Biochemist: A lone tryptophan stands out in this mostly helical site on a DUF86 domain-containing protein from Hyphomicrobiaceae. Here is the target: MKAMKDVLIPLHDILSEIEFLHSIRDRSTFEQFKASSSDLRAAAYSVMVISEAVRRIPEDWLAEYPATPWHAIRSIGNKLRHEYQRVSEAILWGIIADSAVELEVTLRDMLGKRART

And here is the starting minibinder: MSEEEEEELEELIEEFEELLEELPPGFEDEEYEAAFEALVKEAEEAEDPEDILEDIELLIEFFAAKVERKKKEYRRRRRRRRRRRRR

Co-folded model of the target and the binder:
Amino acid sequence: MKAMKDVLIPLHDILSEIEFLHSIRDRSTFEQFKASSSDLRAAAYSVMVISEAVRRIPEDWLAEYPATPWHAIRSIGNKLRHEYQRVSEAILWGIIADSAVELEVTLRDMLGKRART
Amino acid sequence: MSEEEEEELEELIEEFEELLEELPPGFEDEEYEAAFEALVKEAEEAEDPEDILEDIELLIEFFAAKVERKKKEYRRRRRRRRRRRRR
């Protein structure tokens, strides 16, 4: 029986949440997203999970992808966890419509390199 | 809004406008522009804009990453065209 390396678990967690975010993007315009309390909450939760998972990726792995805004990804999760601090719907939409696509490319490349070692 | 917060907002506006100018032709992003404008309006109207200014800073970080990716893509397209023309 083969077990996934524990260090790779965060990468799979992020990719799973990105798949969910793609489903919201695919069924919505920005105006529909803003009007949907359930989609806003679901997107915020997925972004929090992604943000937390990024914290468990080795820093030297992240450093290989300087074009990815790792600091912003970590920071948005902190904002989402604090109840009286709110994240704009526009930022969440920018993440699901654009940033998640690029993050998926980055994470799949990282996974491909690290799964071979 | 305090004078320090007004100055910070002005600096953020300048930074975003510079990023827009760096964006190559054909890669315009109406959604980021609309989001930025909405956040700026919210900050100008808020009694305590600190959280909104943080949102603007985060939006700029995400947008800057996109701008750099598009600049690289644009340069690759231009290099491929020049090689074909030399032949």

How do they meet?

Structural biologist: Mostly through the binder's third helix, with help from its second. All the complexes here are models, and every binding outcome is a prediction drawn from them.

Biochemist: What happens with L59N and F62L in the binder's third helix?

Structural biologist: That variant is a far poorer predicted binder than the start. L59 rests against target I91, which asparagine only grazes. F62 lies among target P69, A72, I73, I95 and S99, whereas leucine reaches just P69 and A72. Both changes thin the nonpolar contact, so either could be responsible.

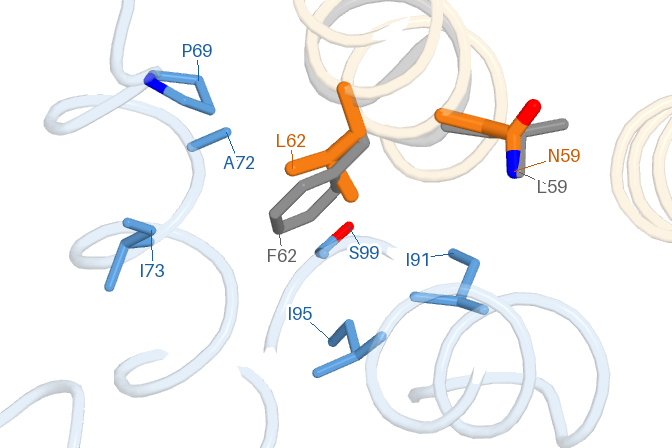
F62L and L59N near target P69, A72, I73, I91, I95 and S99, with old side chains gray, new ones orange and target residues blue. Throughout, dashed lines are the polar contacts of just the one model drawn; some don't hold up in repeat predictions, and the text doesn't count them.

Biochemist: And L58E with F62H, in the same helix?

Structural biologist: Predicted affinity is much lower. Binder L58 normally covers target A72 and I76, but this variant cannot be placed reliably. Putting a charge and a polar ring against a largely hydrophobic patch is a plausible cause.

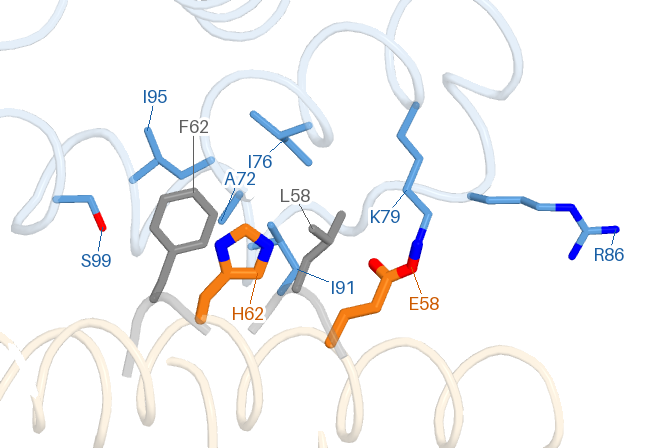
F62H and L58E with target A72, I76, K79, R86, I91, I95 and S99.

Biochemist: What about E68A, farther along?

Structural biologist: Predicted binding is essentially unchanged, so the start remains the running best. Neither glutamate nor alanine holds a consistent contact with the target here.

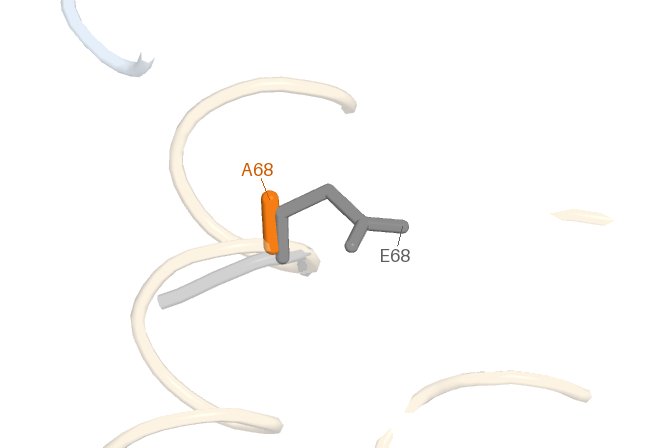
E68A, with no target residue near enough to draw.

Biochemist: Suppose we combine E31D and A34I in the second helix with K70R in the third?

Structural biologist: Together they are predicted to boost binding, and all three enter the running best. Binder E31 only brushes target W93 and A97, while aspartate sits against A97 and forms a salt bridge with target R25, despite lying near negative D98. Isoleucine reaches target F30, and arginine pairs with target E102, where the old residues had no lasting contact. Any of these could outweigh binder A35 losing touch with target A90.

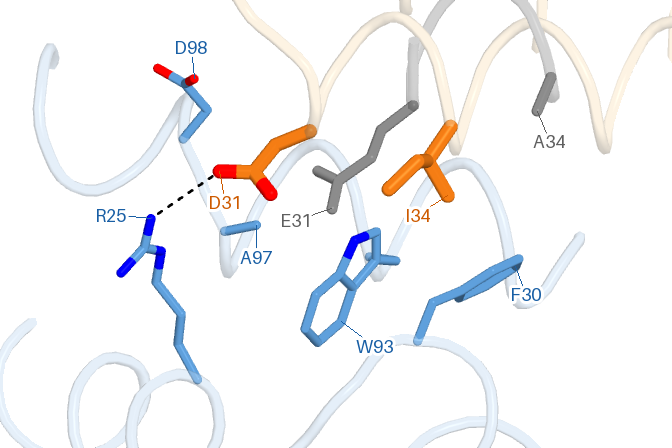
E31D and A34I with target R25, F30, W93, A97 and D98.

Biochemist: What does A65G do in the third helix?

Structural biologist: It gives a better predicted binder and is carried forward. Alanine leans on target P69, whereas glycine just skims target A67, and binder R69 stops packing against target E102. The contacts don't explain the gain, and glycine usually costs helix stability. Perhaps removing the methyl lets the helix settle more comfortably beside the target's loop.

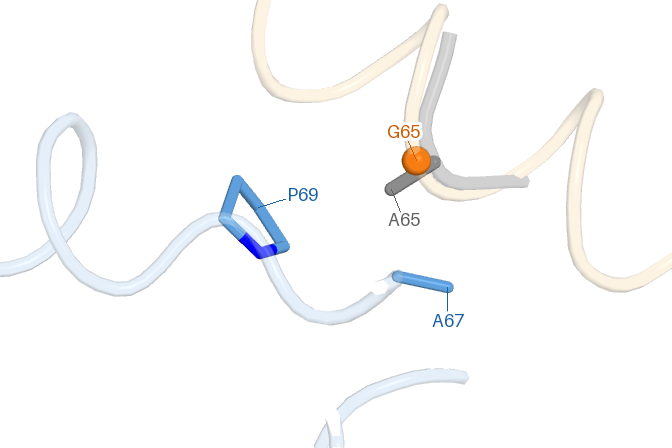
A65G beside target A67 and P69.

Biochemist: How do L39M and D55Y fare, one on each of those helices?

Structural biologist: They are predicted to destabilize the complex severely. In the running best, L39 touches target A90 and I91. D55 makes a salt bridge with target K79, hydrogen-bonds to the S88 backbone and also touches I91. The variant has no trustworthy placement. Tyrosine may be too bulky for that niche, but methionine's role cannot be separated out.

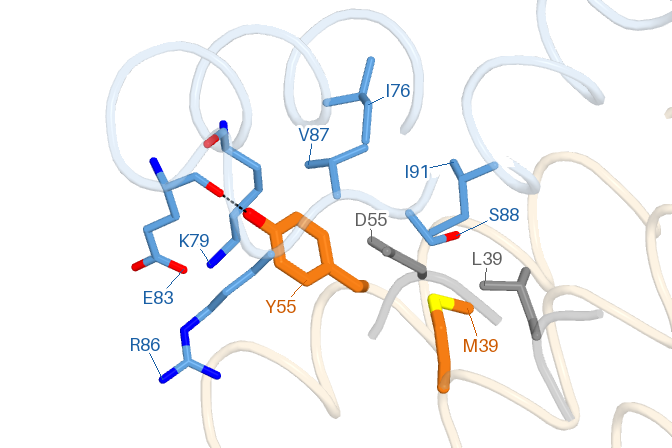
D55Y and L39M with target I76, K79, E83, R86, V87, S88 and I91.

Biochemist: And D55N alone?

Structural biologist: Predicted affinity holds about level, and the running best keeps aspartate. Asparagine gives up the salt bridge to target K79, but retains the S88 and I91 contacts and adds a hydrogen bond to the target's R86 backbone. A compact hydrogen-bonding group seems sufficient, charged or not.

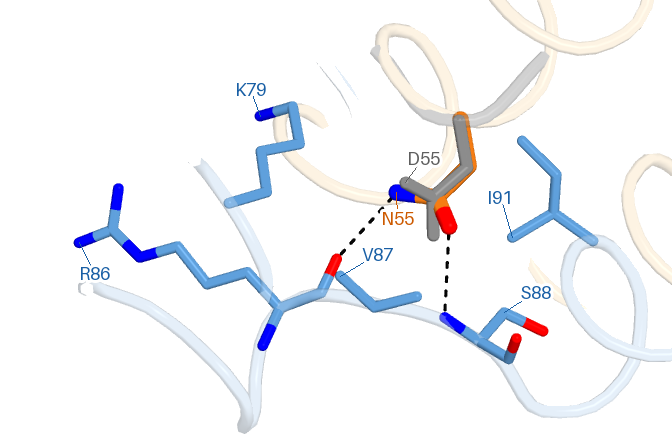
D55N with target K79, R86, V87, S88 and I91.

Biochemist: What about E61W in the third helix?

Structural biologist: It is expected to hurt considerably. Glutamate hydrogen-bonds to target H71 and lies against A72. Tryptophan instead meets target P69, I73 and S99, while binder L58 loses target S75 and binder L59 loses target I91. The large ring appears to intrude on the patch F62 uses and unsettle the helix.

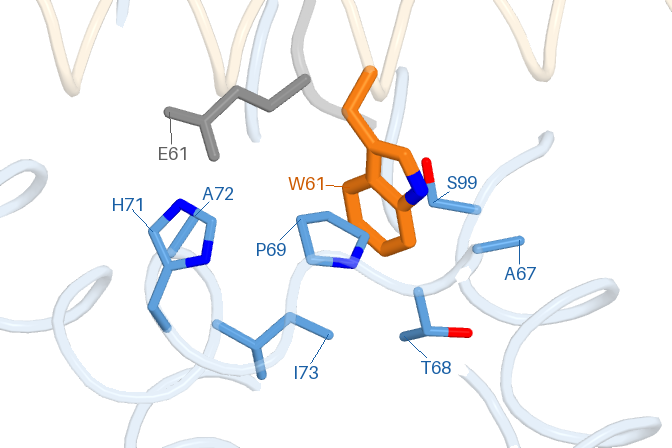
E61W with target A67, T68, P69, H71, A72, I73 and S99.

Biochemist: What comes of D51Y and L58Y, earlier in that helix?

Structural biologist: The predicted affinity hardly moves, and neither is kept. At binder position 51, tyrosine preserves the backbone hydrogen bond to target K79 and the packing against R86, shedding both a salt bridge to R86 and an unfavorable approach to E83. At 58, it covers target A72, S75 and I76 as leucine does, adding a hydrogen bond to S75. Both rings seem to fit, though gains and losses may cancel.

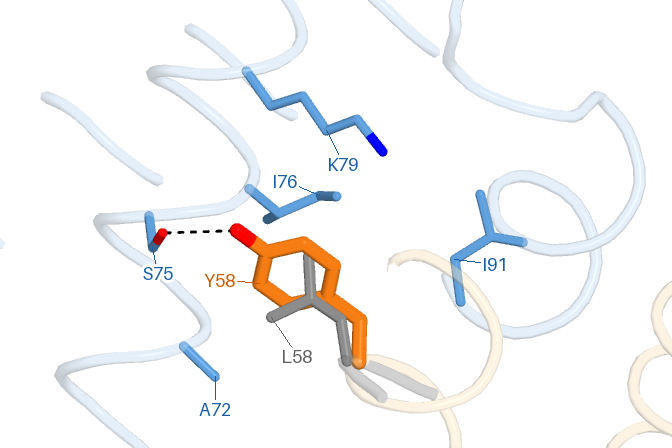
L58Y with target A72, S75, I76, K79 and I91.

Biochemist: And L59F?

Structural biologist: Predicted affinity falls sharply. Leucine sits against target I91, but with phenylalanine the models offer no dependable arrangement. Since both are hydrophobic, I suspect the rigid ring is too large for the space.

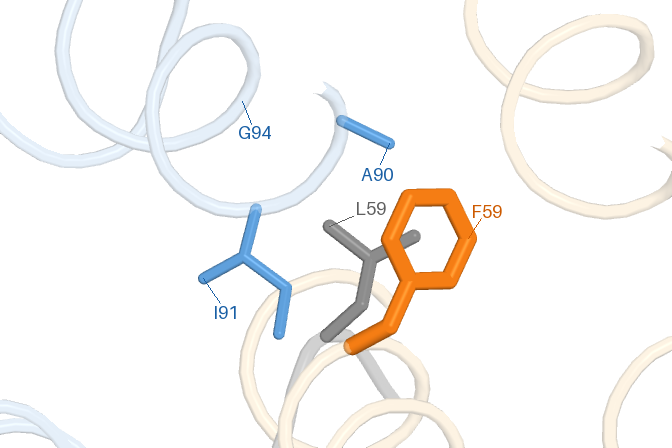
L59F near target A90, I91 and G94.

Biochemist: What if I34A and G65A restore both starting alanines?

Structural biologist: The result is a much poorer predicted binder. Binder positions 34 and 38 both lose target F30, and binder D31 leaves target A97. A65 regains target P69 and binder A35 regains target A90, evidently without compensating. This fits the earlier advantage of glycine and suggests that covering F30 matters, though their shares are unclear.

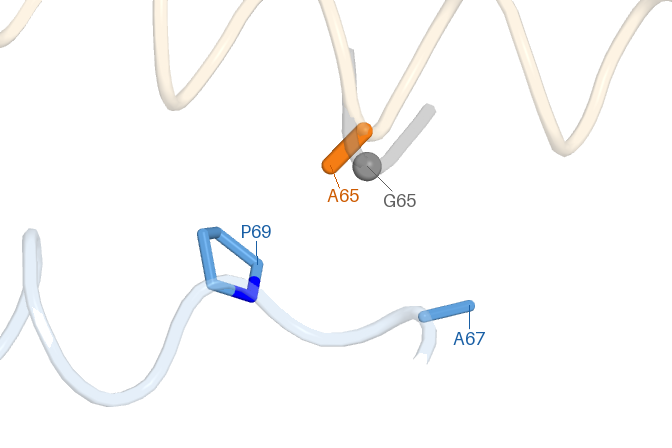
G65A beside target A67 and P69.

Biochemist: How about K66Y in the third helix?

Structural biologist: It is predicted to be roughly neutral, so lysine stays. K66 lies against target D98 and E102, forming a salt bridge with D98. Tyrosine keeps only the E102 contact, but binder D31 gains packing and a hydrogen bond with target W93, and binder Y32 gains a backbone hydrogen bond to D98. These may offset the lost charge pair.

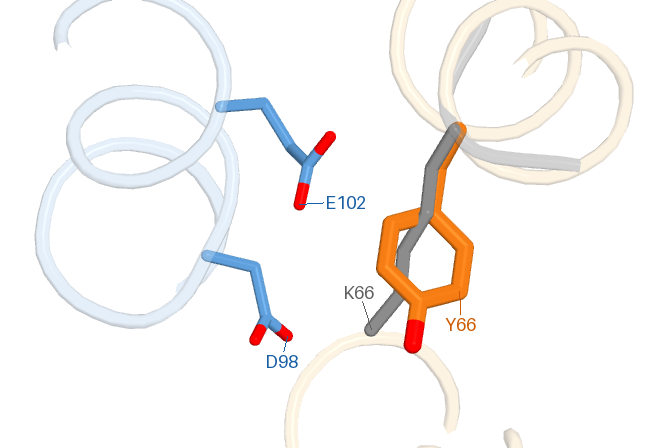
K66Y with target D98 and E102.

Biochemist: What does L59V do?

Structural biologist: It is predicted to diminish binding greatly. Valine still touches target I91, so the contact alone doesn't account for this. Elsewhere, binder L58 trades target S75 for I91, and binder K66 and R69 lose packing on target E102 and V105, respectively. A shorter, beta-branched side chain may seat the helix differently. Alongside phenylalanine and asparagine, this suggests a need for leucine's shape as well as its hydrophobicity.

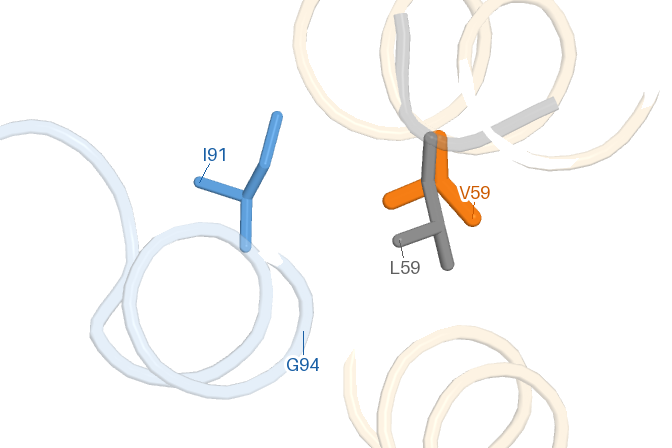
L59V near target I91 and G94.

Biochemist: And E61D with K66R, each keeping its charge?

Structural biologist: The pair is expected to hurt badly. Aspartate loses glutamate's hydrogen bond to target H71 and makes only glancing contact with P69, H71 and A72. Arginine keeps the salt bridge to target D98 and adds one to E102. I suspect aspartate's shorter reach, since tryptophan also lost that hydrogen bond, but this variant doesn't isolate it.

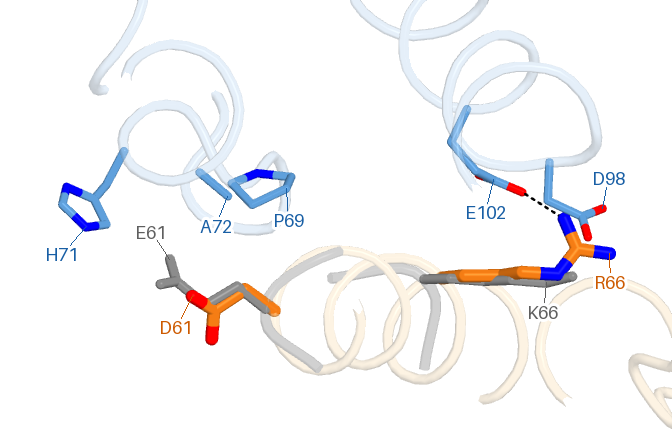
K66R and E61D with target P69, H71, A72, D98 and E102.

Biochemist: What about Y32M in the second helix?

Structural biologist: It is predicted to stabilize the complex and joins the running best. Methionine keeps tyrosine's packing against target D98 but drops its hydrogen bond to S99. Binder D29 now touches D98, while binder D31 moves away from that like charge and both packs against and hydrogen-bonds to target W93. A flexible side chain may let this helix fit better. W93 is probably only part of it, since K66Y gained those contacts without a net benefit.

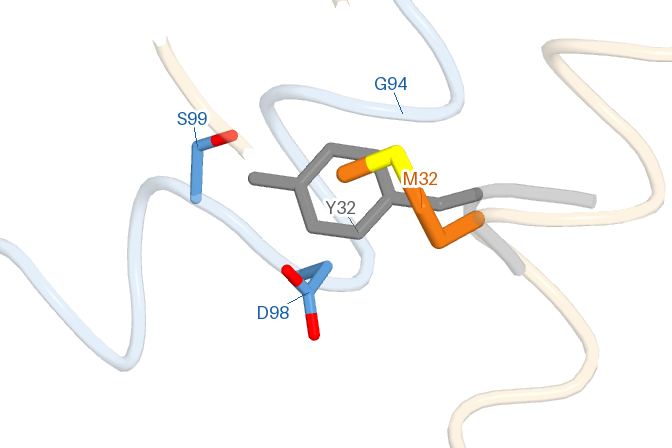
Y32M with target G94, D98 and S99.

Biochemist: And I34F, nearby?

Structural biologist: Predicted affinity is far lower. Isoleucine rests on target F30, while the phenylalanine variant leaves the binder's position uncertain. Two aromatic rings can pack well, but there may be too little room here.

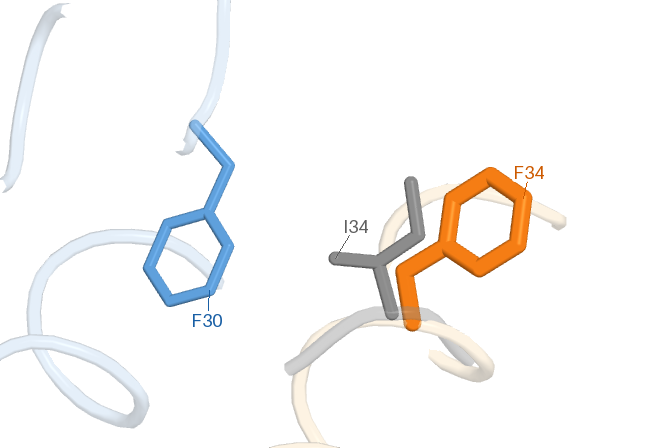
I34F beside target F30, with the variant laid onto the earlier design's pose.

Biochemist: What happens with F62S alone?

Structural biologist: It makes a much poorer predicted binder. Serine hydrogen-bonds to target S99 but abandons the ring's packing against P69, A72, I73 and I95. Binder D31 also loses its hydrogen bond to target W93, and binder L59 loses target I91. Consistent with the leucine and histidine variants, this hollow seems to need a large nonpolar group.

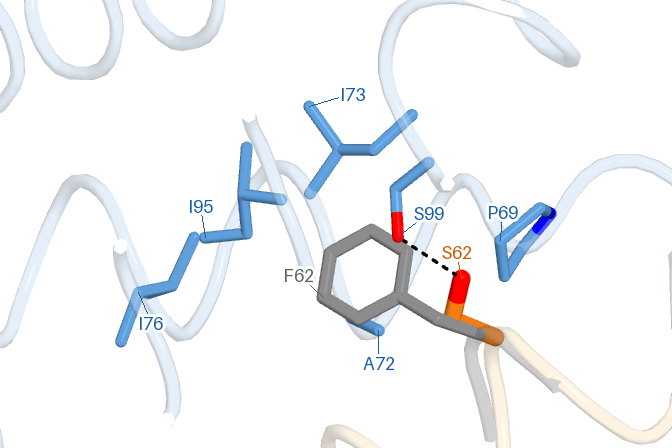
F62S with target P69, A72, I73, I76, I95 and S99.

Biochemist: And F27V in a binder loop, with D51S in the third helix?

Structural biologist: Predicted affinity is higher, and both are kept. Position 27 has no persistent target contact either way. Serine gives up aspartate's salt bridge to target R86 but escapes the like charge of E83. It keeps the backbone hydrogen bond to target K79 and adds hydrogen bonds to K79 and the R86 backbone. Binder D29 also withdraws from negative target D98. Serine's bonds are a plausible explanation, though valine could act indirectly.

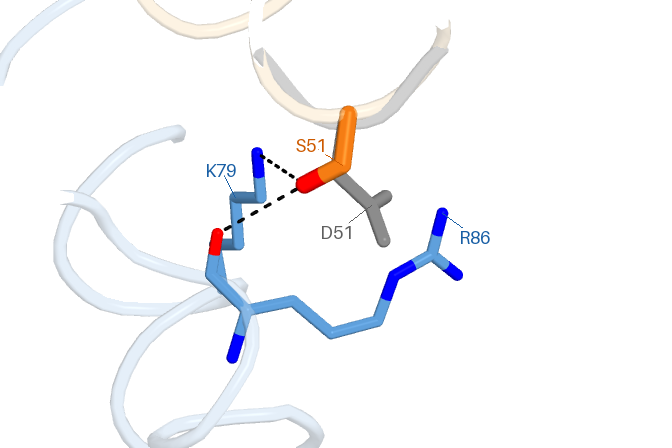
D51S with target K79 and R86.

Biochemist: Which design comes out best overall?

Structural biologist: That one, a far better predicted binder than the start, with a confidently modeled interface. It carries F27V, E31D, Y32M, A34I, D51S, A65G and K70R: MSEEEEEELEELIEEFEELLEELPPGVEDEDMEIAFEALVKEAEEAEDPESILEDIELLIEFFAGKVERRKKEYRRRRRRRRRRRRR

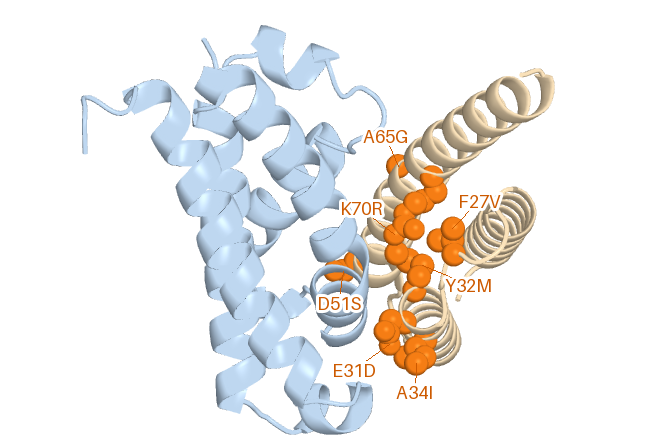
The final complex, with the target pale blue, the binder pale orange and side chains that differ from the start as orange spheres.

Biochemist: So what does this target want from a binder?

Structural biologist: The predictions favor a closely fitted hydrophobic center. Binder F62 fills the hollow around target P69, A72, I73, I76 and I95, L59 and L39 meet target I91, and L58 covers target A72 and I76. On the second helix, they favor I34 against target F30, flexible M32 against target D98, and D31 beside target W93. Glycine is preferred to alanine at binder position 65.

Around that center, they favor compact hydrogen-bonding residues at binder positions 51 and 55, facing target K79, R86 and S88, and a glutamate at 61 that reaches target H71. Binder K66, R69 and R70 complement target D98 and E102, although the charge at 66 appears dispensable.

They argue against smaller or polar residues at binder position 62, replacing leucine at 59, and bulky rings at 34 or 61. Paired changes also cast doubt on glutamate at 58, tyrosine at 55 and aspartate at 61. In these models, a side chain's size and reach appear to matter as much as its chemical class.